Nanobody variants against a plasmid maintenance system killer protein

The nanobody covers a patch of the plasmid maintenance system killer protein made of strands, neighbouring loops and a small part of a helix, where hydrophobic side chains lie among charged ones. All structures and binding outcomes here are computed predictions, and none has been measured.

Target sequence: MEIFAETKRMNKIIQSHRSMLKAFGKITANKLELRITEFRAASTLSEISHLPPQRLHKLAGDYNNYFAVNLTGNVRLVFRGLDANQEPTVTKKEVVAILIKEVIDYHGN

Starting nanobody sequence: QVQLVETGGGLVQPGGSLRLSCTASGFTIDDYSMHWVRQAPGKGLEWLSSIYGPGGLKSYADSVKGRFTISRDNAKNTLYLQMNSLQPDDTAVYFCARGGSGGGLRDLDYWGQGTQVTVSS

The two are predicted to dock like this:
Amino acid sequence: MEIFAETKRMNKIIQSHRSMLKAFGKITANKLELRITEFRAASTLSEISHLPPQRLHKLAGDYNNYFAVNLTGNVRLVFRGLDANQEPTVTKKEVVAILIKEVIDYHGN
Amino acid sequence: QVQLVETGGGLVQPGGSLRLSCTASGFTIDDYSMHWVRQAPGKGLEWLSSIYGPGGLKSYADSVKGRFTISRDNAKNTLYLQMNSLQPDDTAVYFCARGGSGGGLRDLDYWGQGTQVTVSS
Repeated sequence: MEIFAETKRMNKIIQSHRSMLKAFGKITANKLELRITEFRAASTLSEISHLPPQRLHKLAGDYNNYFAVNLTGNVRLVFRGLDANQEPTVTKKEVVAILIKEVIDYHGN
Repeated sequence: QVQLVETGGGLVQPGGSLRLSCTASGFTIDDYSMHWVRQAPGKGLEWLSSIYGPGGLKSYADSVKGRFTISRDNAKNTLYLQMNSLQPDDTAVYFCARGGSGGGLRDLDYWGQGTQVTVSS
């Protein structure tokens, strides 16, 4: 899948392992790079597991229409799915690109 | 400091058009997600449209899709909303806002003062 970012900061971070290390430290950076590699290898979001370690799931509330995958412990990668027209969708098999929003920790702000 | 200033509101007849402008200072608009939100009289906030990051990806609420167009001019550090086929139900105060951490309207970190749009015969 093609990978985009909502902000210039996130776009720069995902360009290299070095940028991921600088932003998040070794453990989170290694997991983030692995998830990005998995996304680039997949044709659609339906190829990403809802089981550990990825635990792909749809979010609700203020993150309505966002997805998340696990990085470490309570740290998540939050993103939107995009279809072939770059339009948002929540239908996993229609998702051919992702728009990364942020890395969050559920324990804190 | 970060400021957002909306202009271009006013009175328009049903079926008319307006272009709203939002001039930003204290930051570069293509570094962040930028959003349009409105509040009709006696109603809550309604998200309308967003433009994202360096790629300039756009998103619209179903209520305005096909009628409204978000855009930006990075050289002028200005966000736009082109509004076509305006109806009385589009009467509201229109805000531009900058994206922060989080996915909801309460997570927009800086807001303009708003500009009034009135659609009436």

Residues are numbered sequentially along each chain, not by an antibody scheme. Each design adds one mutation to the incumbent, the best design so far.

Is complex formation favoured or disfavoured by G100D in CDR3? Strongly disfavoured, the prediction says. The glycine only grazes target K101, and with aspartate the nanobody cannot be placed reliably. The loop may need glycine's small size or flexibility here.

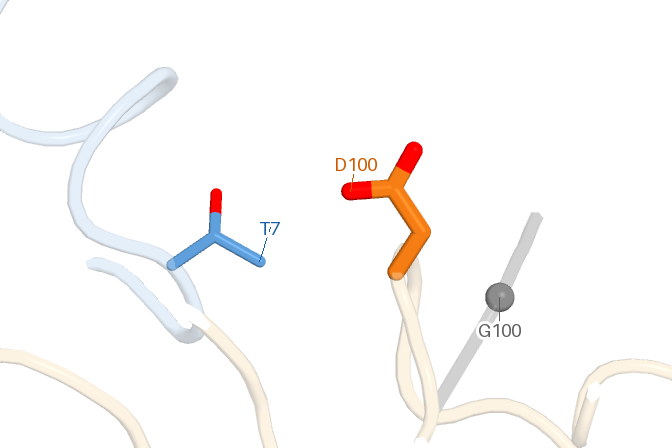
G100D overlaid on the incumbent's pose near target T7, with the old residue gray, the new one orange and the target blue. Each close-up shows one of several predicted models, with close polar atoms joined by dashes; the description keeps to bonds found in a majority of the models.

Is it true that with G102R, also in CDR3, the nanobody is predicted to bind less well than the incumbent? True, far less well. The glycine's backbone hydrogen-bonds to target K101 and E102, while arginine yields no dependable complex. A side chain may obstruct that close backbone approach.

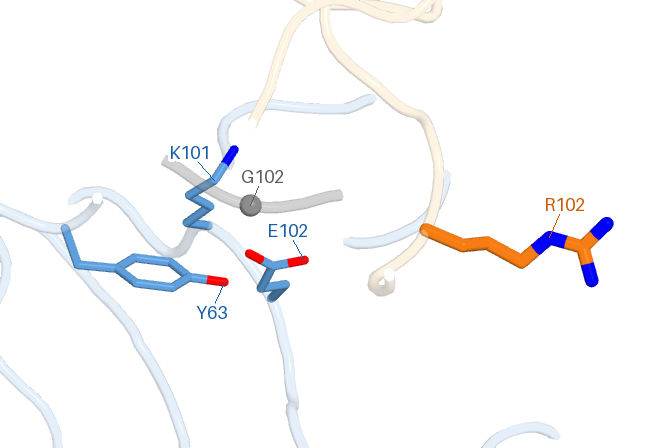
G102R overlaid on the incumbent's pose beside target Y63, K101 and E102.

Does the CDR3 mutation G104H make predicted binding tighter? No, it is essentially unchanged, and the incumbent stays. Histidine keeps glycine's backbone hydrogen bond to target D62 and also rests against that residue, with no evident benefit.

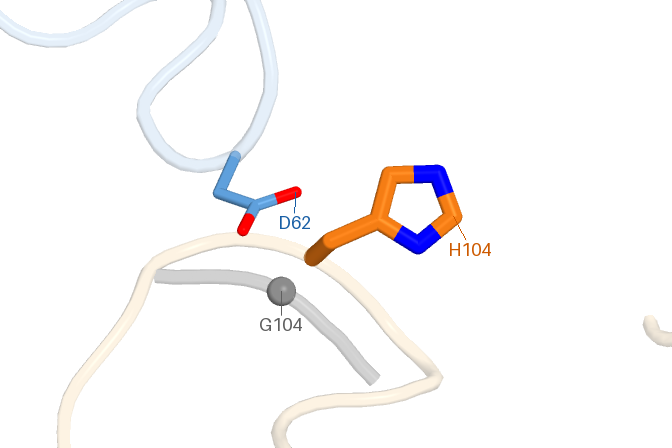
G104H beside target D62.

Does G103F in CDR3 favour or disfavour the complex? It disfavours it in the prediction. The glycine lightly brushes target D62, Y63, Y66 and K101. The phenylalanine design's placement is uncertain, so its contacts cannot explain the loss.

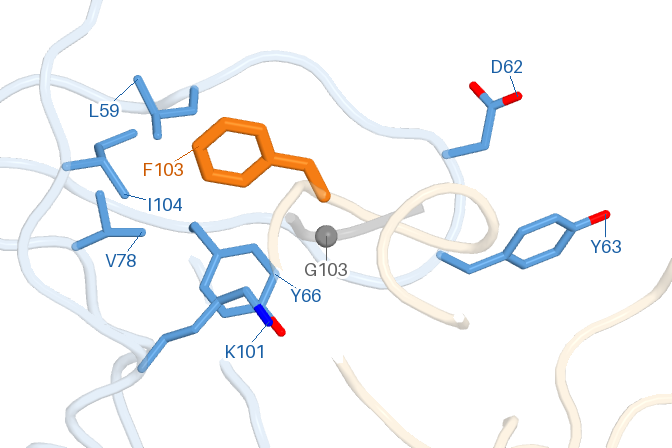
G103F among target residues including D62, Y63, Y66 and K101.

Is it true that S101Y in CDR3 weakens predicted binding? True, by a wide margin. Serine hydrogen-bonds to target E102, whereas tyrosine leaves no trustworthy binding arrangement. Both carry a hydroxyl, but the ring may be too bulky for this spot.

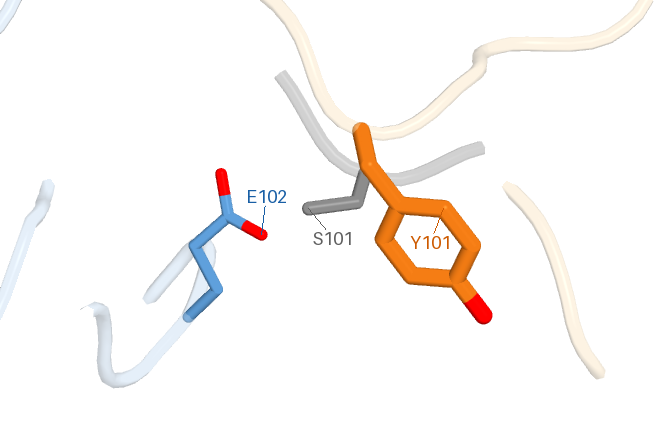
S101Y beside target E102.

Is the design with Y52R in CDR2 expected to bind more tightly than the incumbent? No, far more weakly. Tyrosine lies against target E6 and L99, and the arginine design finds no convincing fit. Although arginine could in principle pair with a glutamate, it probably replaces the ring's broad packing surface poorly.

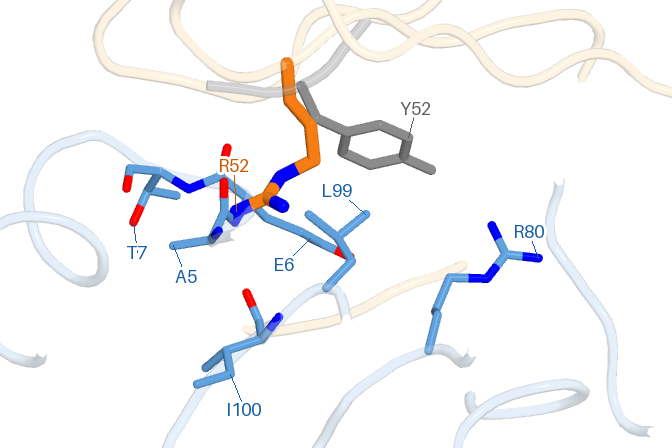
Y52R overlaid on the incumbent's pose near target residues including E6, R80 and L99.

Is complex formation helped or hindered by G103R? Greatly hindered, as modelled. Glycine's light contacts include the acidic target D62, yet a positive side chain produces no reliable complex. A nearby opposite charge appears not to be enough.

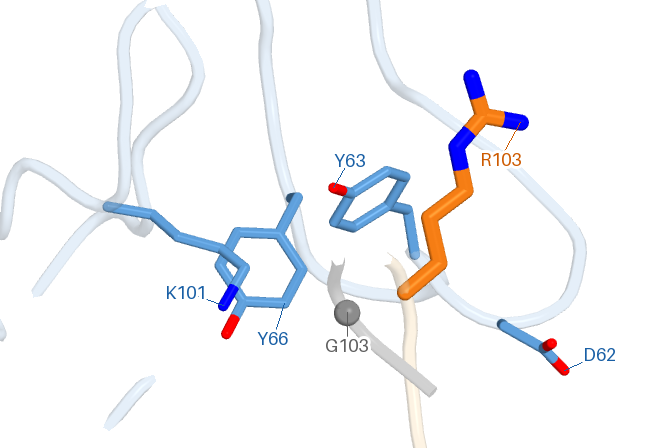
G103R with target D62, Y63, Y66 and K101.

Is it true that G102L leaves the nanobody binding less well in the prediction? True, much less well. Glycine's backbone bonds to target K101 and E102 give way to an uncertain placement. Since leucine fares like arginine, the likely problem is having a sizeable side chain here, whatever its charge.

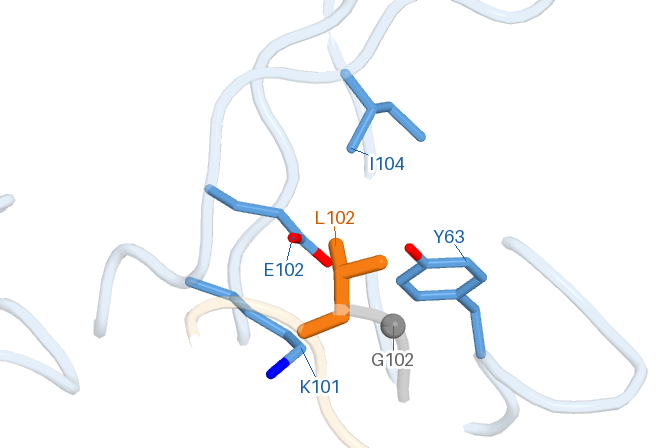
G102L overlaid on the incumbent's pose beside target Y63, K101, E102 and I104.

Does L57I in CDR2 tighten predicted binding? Yes, and this design becomes the incumbent. Leucine contacts target F4 and Q86, while isoleucine keeps both and also reaches target L82 and L99. Nanobody S59 gains contact with target P88 as well. Branching closer to the backbone seems to suit this largely hydrophobic patch.

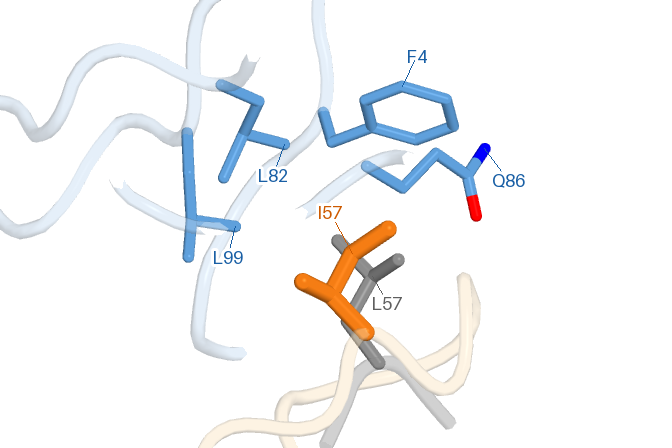
L57I with target F4, L82, Q86 and L99.

Is the complex favoured or disfavoured by G103Y? Heavily disfavoured, by computation. In the new incumbent, this glycine shares a backbone hydrogen bond with target D62. Tyrosine instead nestles against target Y63, Y66, V78 and K101 and hydrogen-bonds to target E102. However, nanobody G100 and G104 lose their backbone bonds to target K101 and D62 respectively, which may cost more than the ring gains.

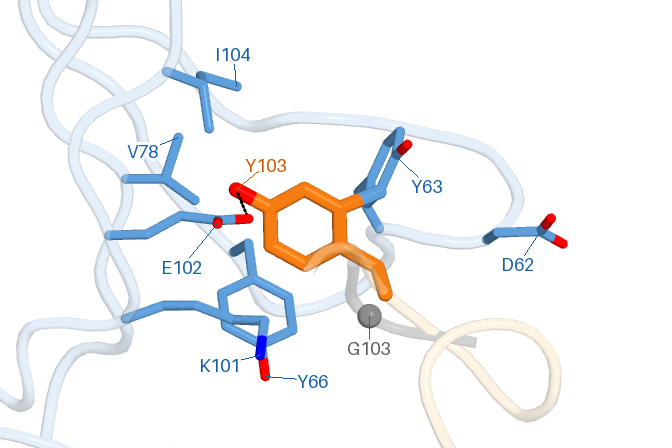
G103Y among target residues including Y63, Y66, V78, K101 and E102.

Is it true that Y52R, now alongside I57, lowers predicted affinity? True, and again sharply. The tyrosine still sits against target E6 and L99, and arginine again gives no credible complex. The added packing at position 57 apparently cannot compensate.

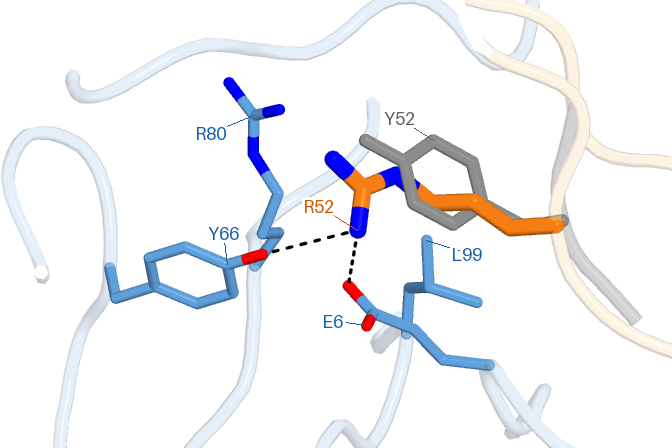
Y52R with target E6, Y66, R80 and L99.

Is the Y52V design predicted to hold the target more tightly than the incumbent? No, more weakly. Valine touches target E6 and L99 as tyrosine does, but nanobody I57 loses contact with target Q86. The smaller side chain probably fills the space less completely.

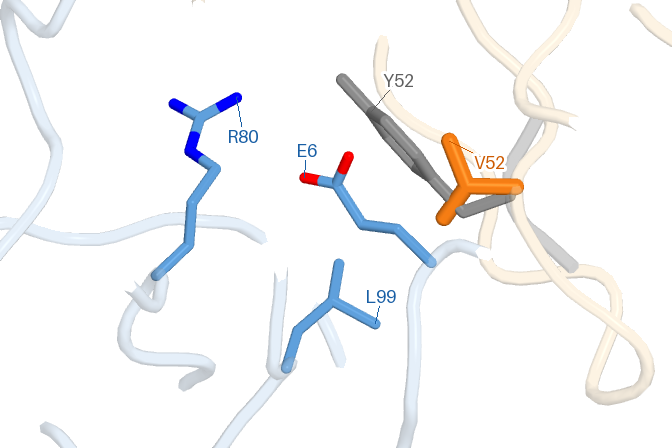
Y52V with target E6, R80 and L99.

Does D30E in CDR1 favour or disfavour complex formation? Neither, in the prediction, so the incumbent stays. Aspartate only skims target K8, and glutamate has no lasting partner, which suggests a peripheral position. Nanobody P54 loses contact with target N11 at no apparent cost.

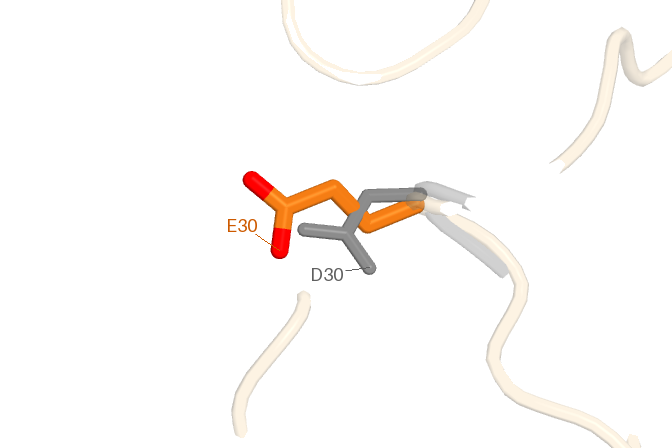
D30E, with no target residue close enough to be drawn.

Is it true that G103W reduces predicted binding? False; it is about the same, and the mutation is not kept. Tryptophan trades glycine's backbone bond to target D62 for packing against target L59, Y66 and V78 and hydrogen bonds to target A60 and N64. Nanobody G104 also loses its bond to target D62, but nanobody L105 forms one, and nanobody D107 no longer sits near that like charge. Nanobody W47 and Y52 gain contacts with target Y63 and R80 respectively. These gains may balance the losses, and size alone cannot explain the other results at position 103.

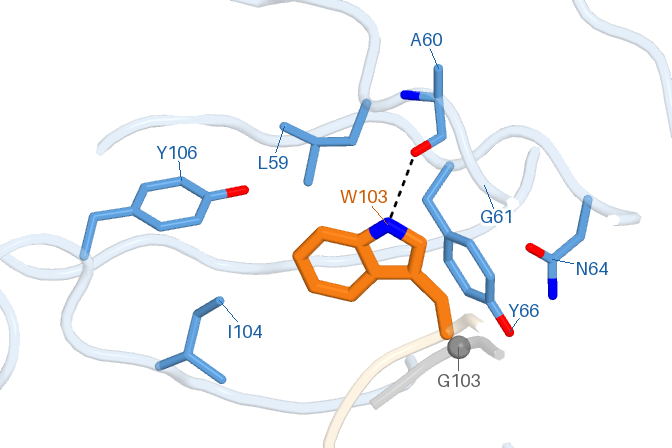
G103W among target residues including L59, A60, N64 and Y66.

Does G55A in CDR2 give tighter modelled binding than the incumbent? Yes, and it is carried forward with L57I. Glycine has no consistent target contact, whereas alanine meets target F4. Covering more of that ring plausibly outweighs the loss of nanobody P54's contact with target N11 and nanobody G103's backbone bond to target D62.

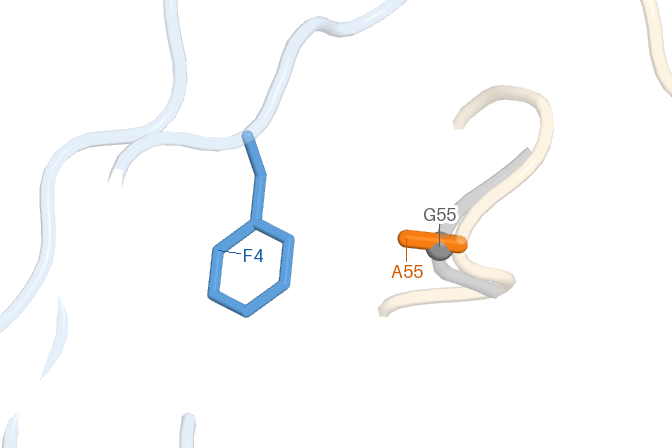
G55A beside target F4.

Is complex formation favoured or disfavoured by D107G in CDR3? Favoured, as predicted by the model, and the mutation joins the incumbent. Aspartate holds a negative charge near target D62, while glycine makes no regular contact. Relief of that repulsion is the likely benefit, even though nanobody G100 and S101 lose their hydrogen bonds to target K101 and E102 respectively.

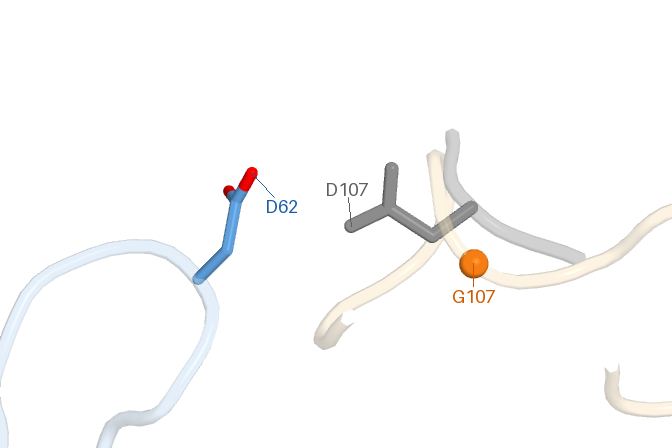
D107G near target D62.

Is it true that with Y32R in CDR1 the nanobody is expected to bind less well? False; it does about as well, and the incumbent stays. Either side chain makes only glancing contact with target E6 and T7. Nanobody D30 gains a salt bridge to target K8 as nanobody D31 loses its packing there, and nanobody P54 and S101 regain their contacts with target N11 and E102. The exchange brings no clear advantage.

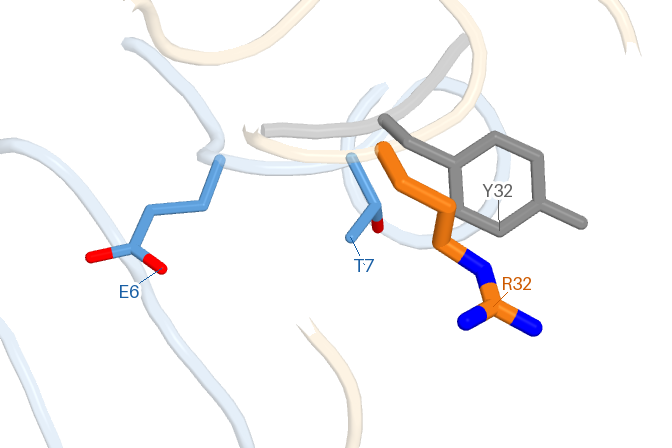
Y32R with target E6 and T7.

Which design ranks best overall? The one combining L57I, G55A and D107G. It is predicted to bind far better than the starting nanobody, and its interface is modelled with confidence.

Its sequence: QVQLVETGGGLVQPGGSLRLSCTASGFTIDDYSMHWVRQAPGKGLEWLSSIYGPAGIKSYADSVKGRFTISRDNAKNTLYLQMNSLQPDDTAVYFCARGGSGGGLRGLDYWGQGTQVTVSS

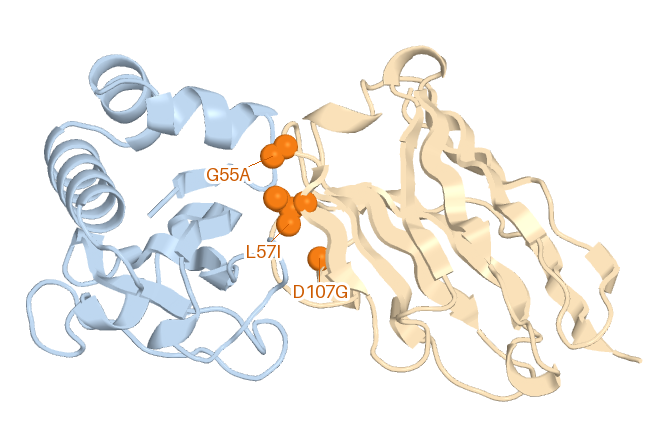
The whole final complex, with the target pale blue, the nanobody pale orange and the side chains that differ from the start as orange spheres.

What does this target want from a binder? In CDR2, the predictions favour well-fitted packing: tyrosine at 52 against target E6 and L99, a small alanine at 55 against target F4, and branched, hydrophobic isoleucine at 57 among target F4, L82, Q86 and L99. Polar contacts complete the interface. Nanobody D31 and R106 form salt bridges with target K8 and D62, and nanobody G53 bonds to the backbone of target E6, although none of these three positions is varied here. In CDR3, the backbone of G102 engages target K101 and E102, and that of G104 engages target D62.

The predictions favour keeping glycine at nanobody positions 100 and 102 and serine at 101. Glycine also suffices at 103 and 104, where tryptophan and histidine respectively are tolerated without gain. They argue against arginine or valine at 52, against phenylalanine, tyrosine or arginine at 103, and against leaving aspartate at 107 near target D62, where uncharged glycine does better.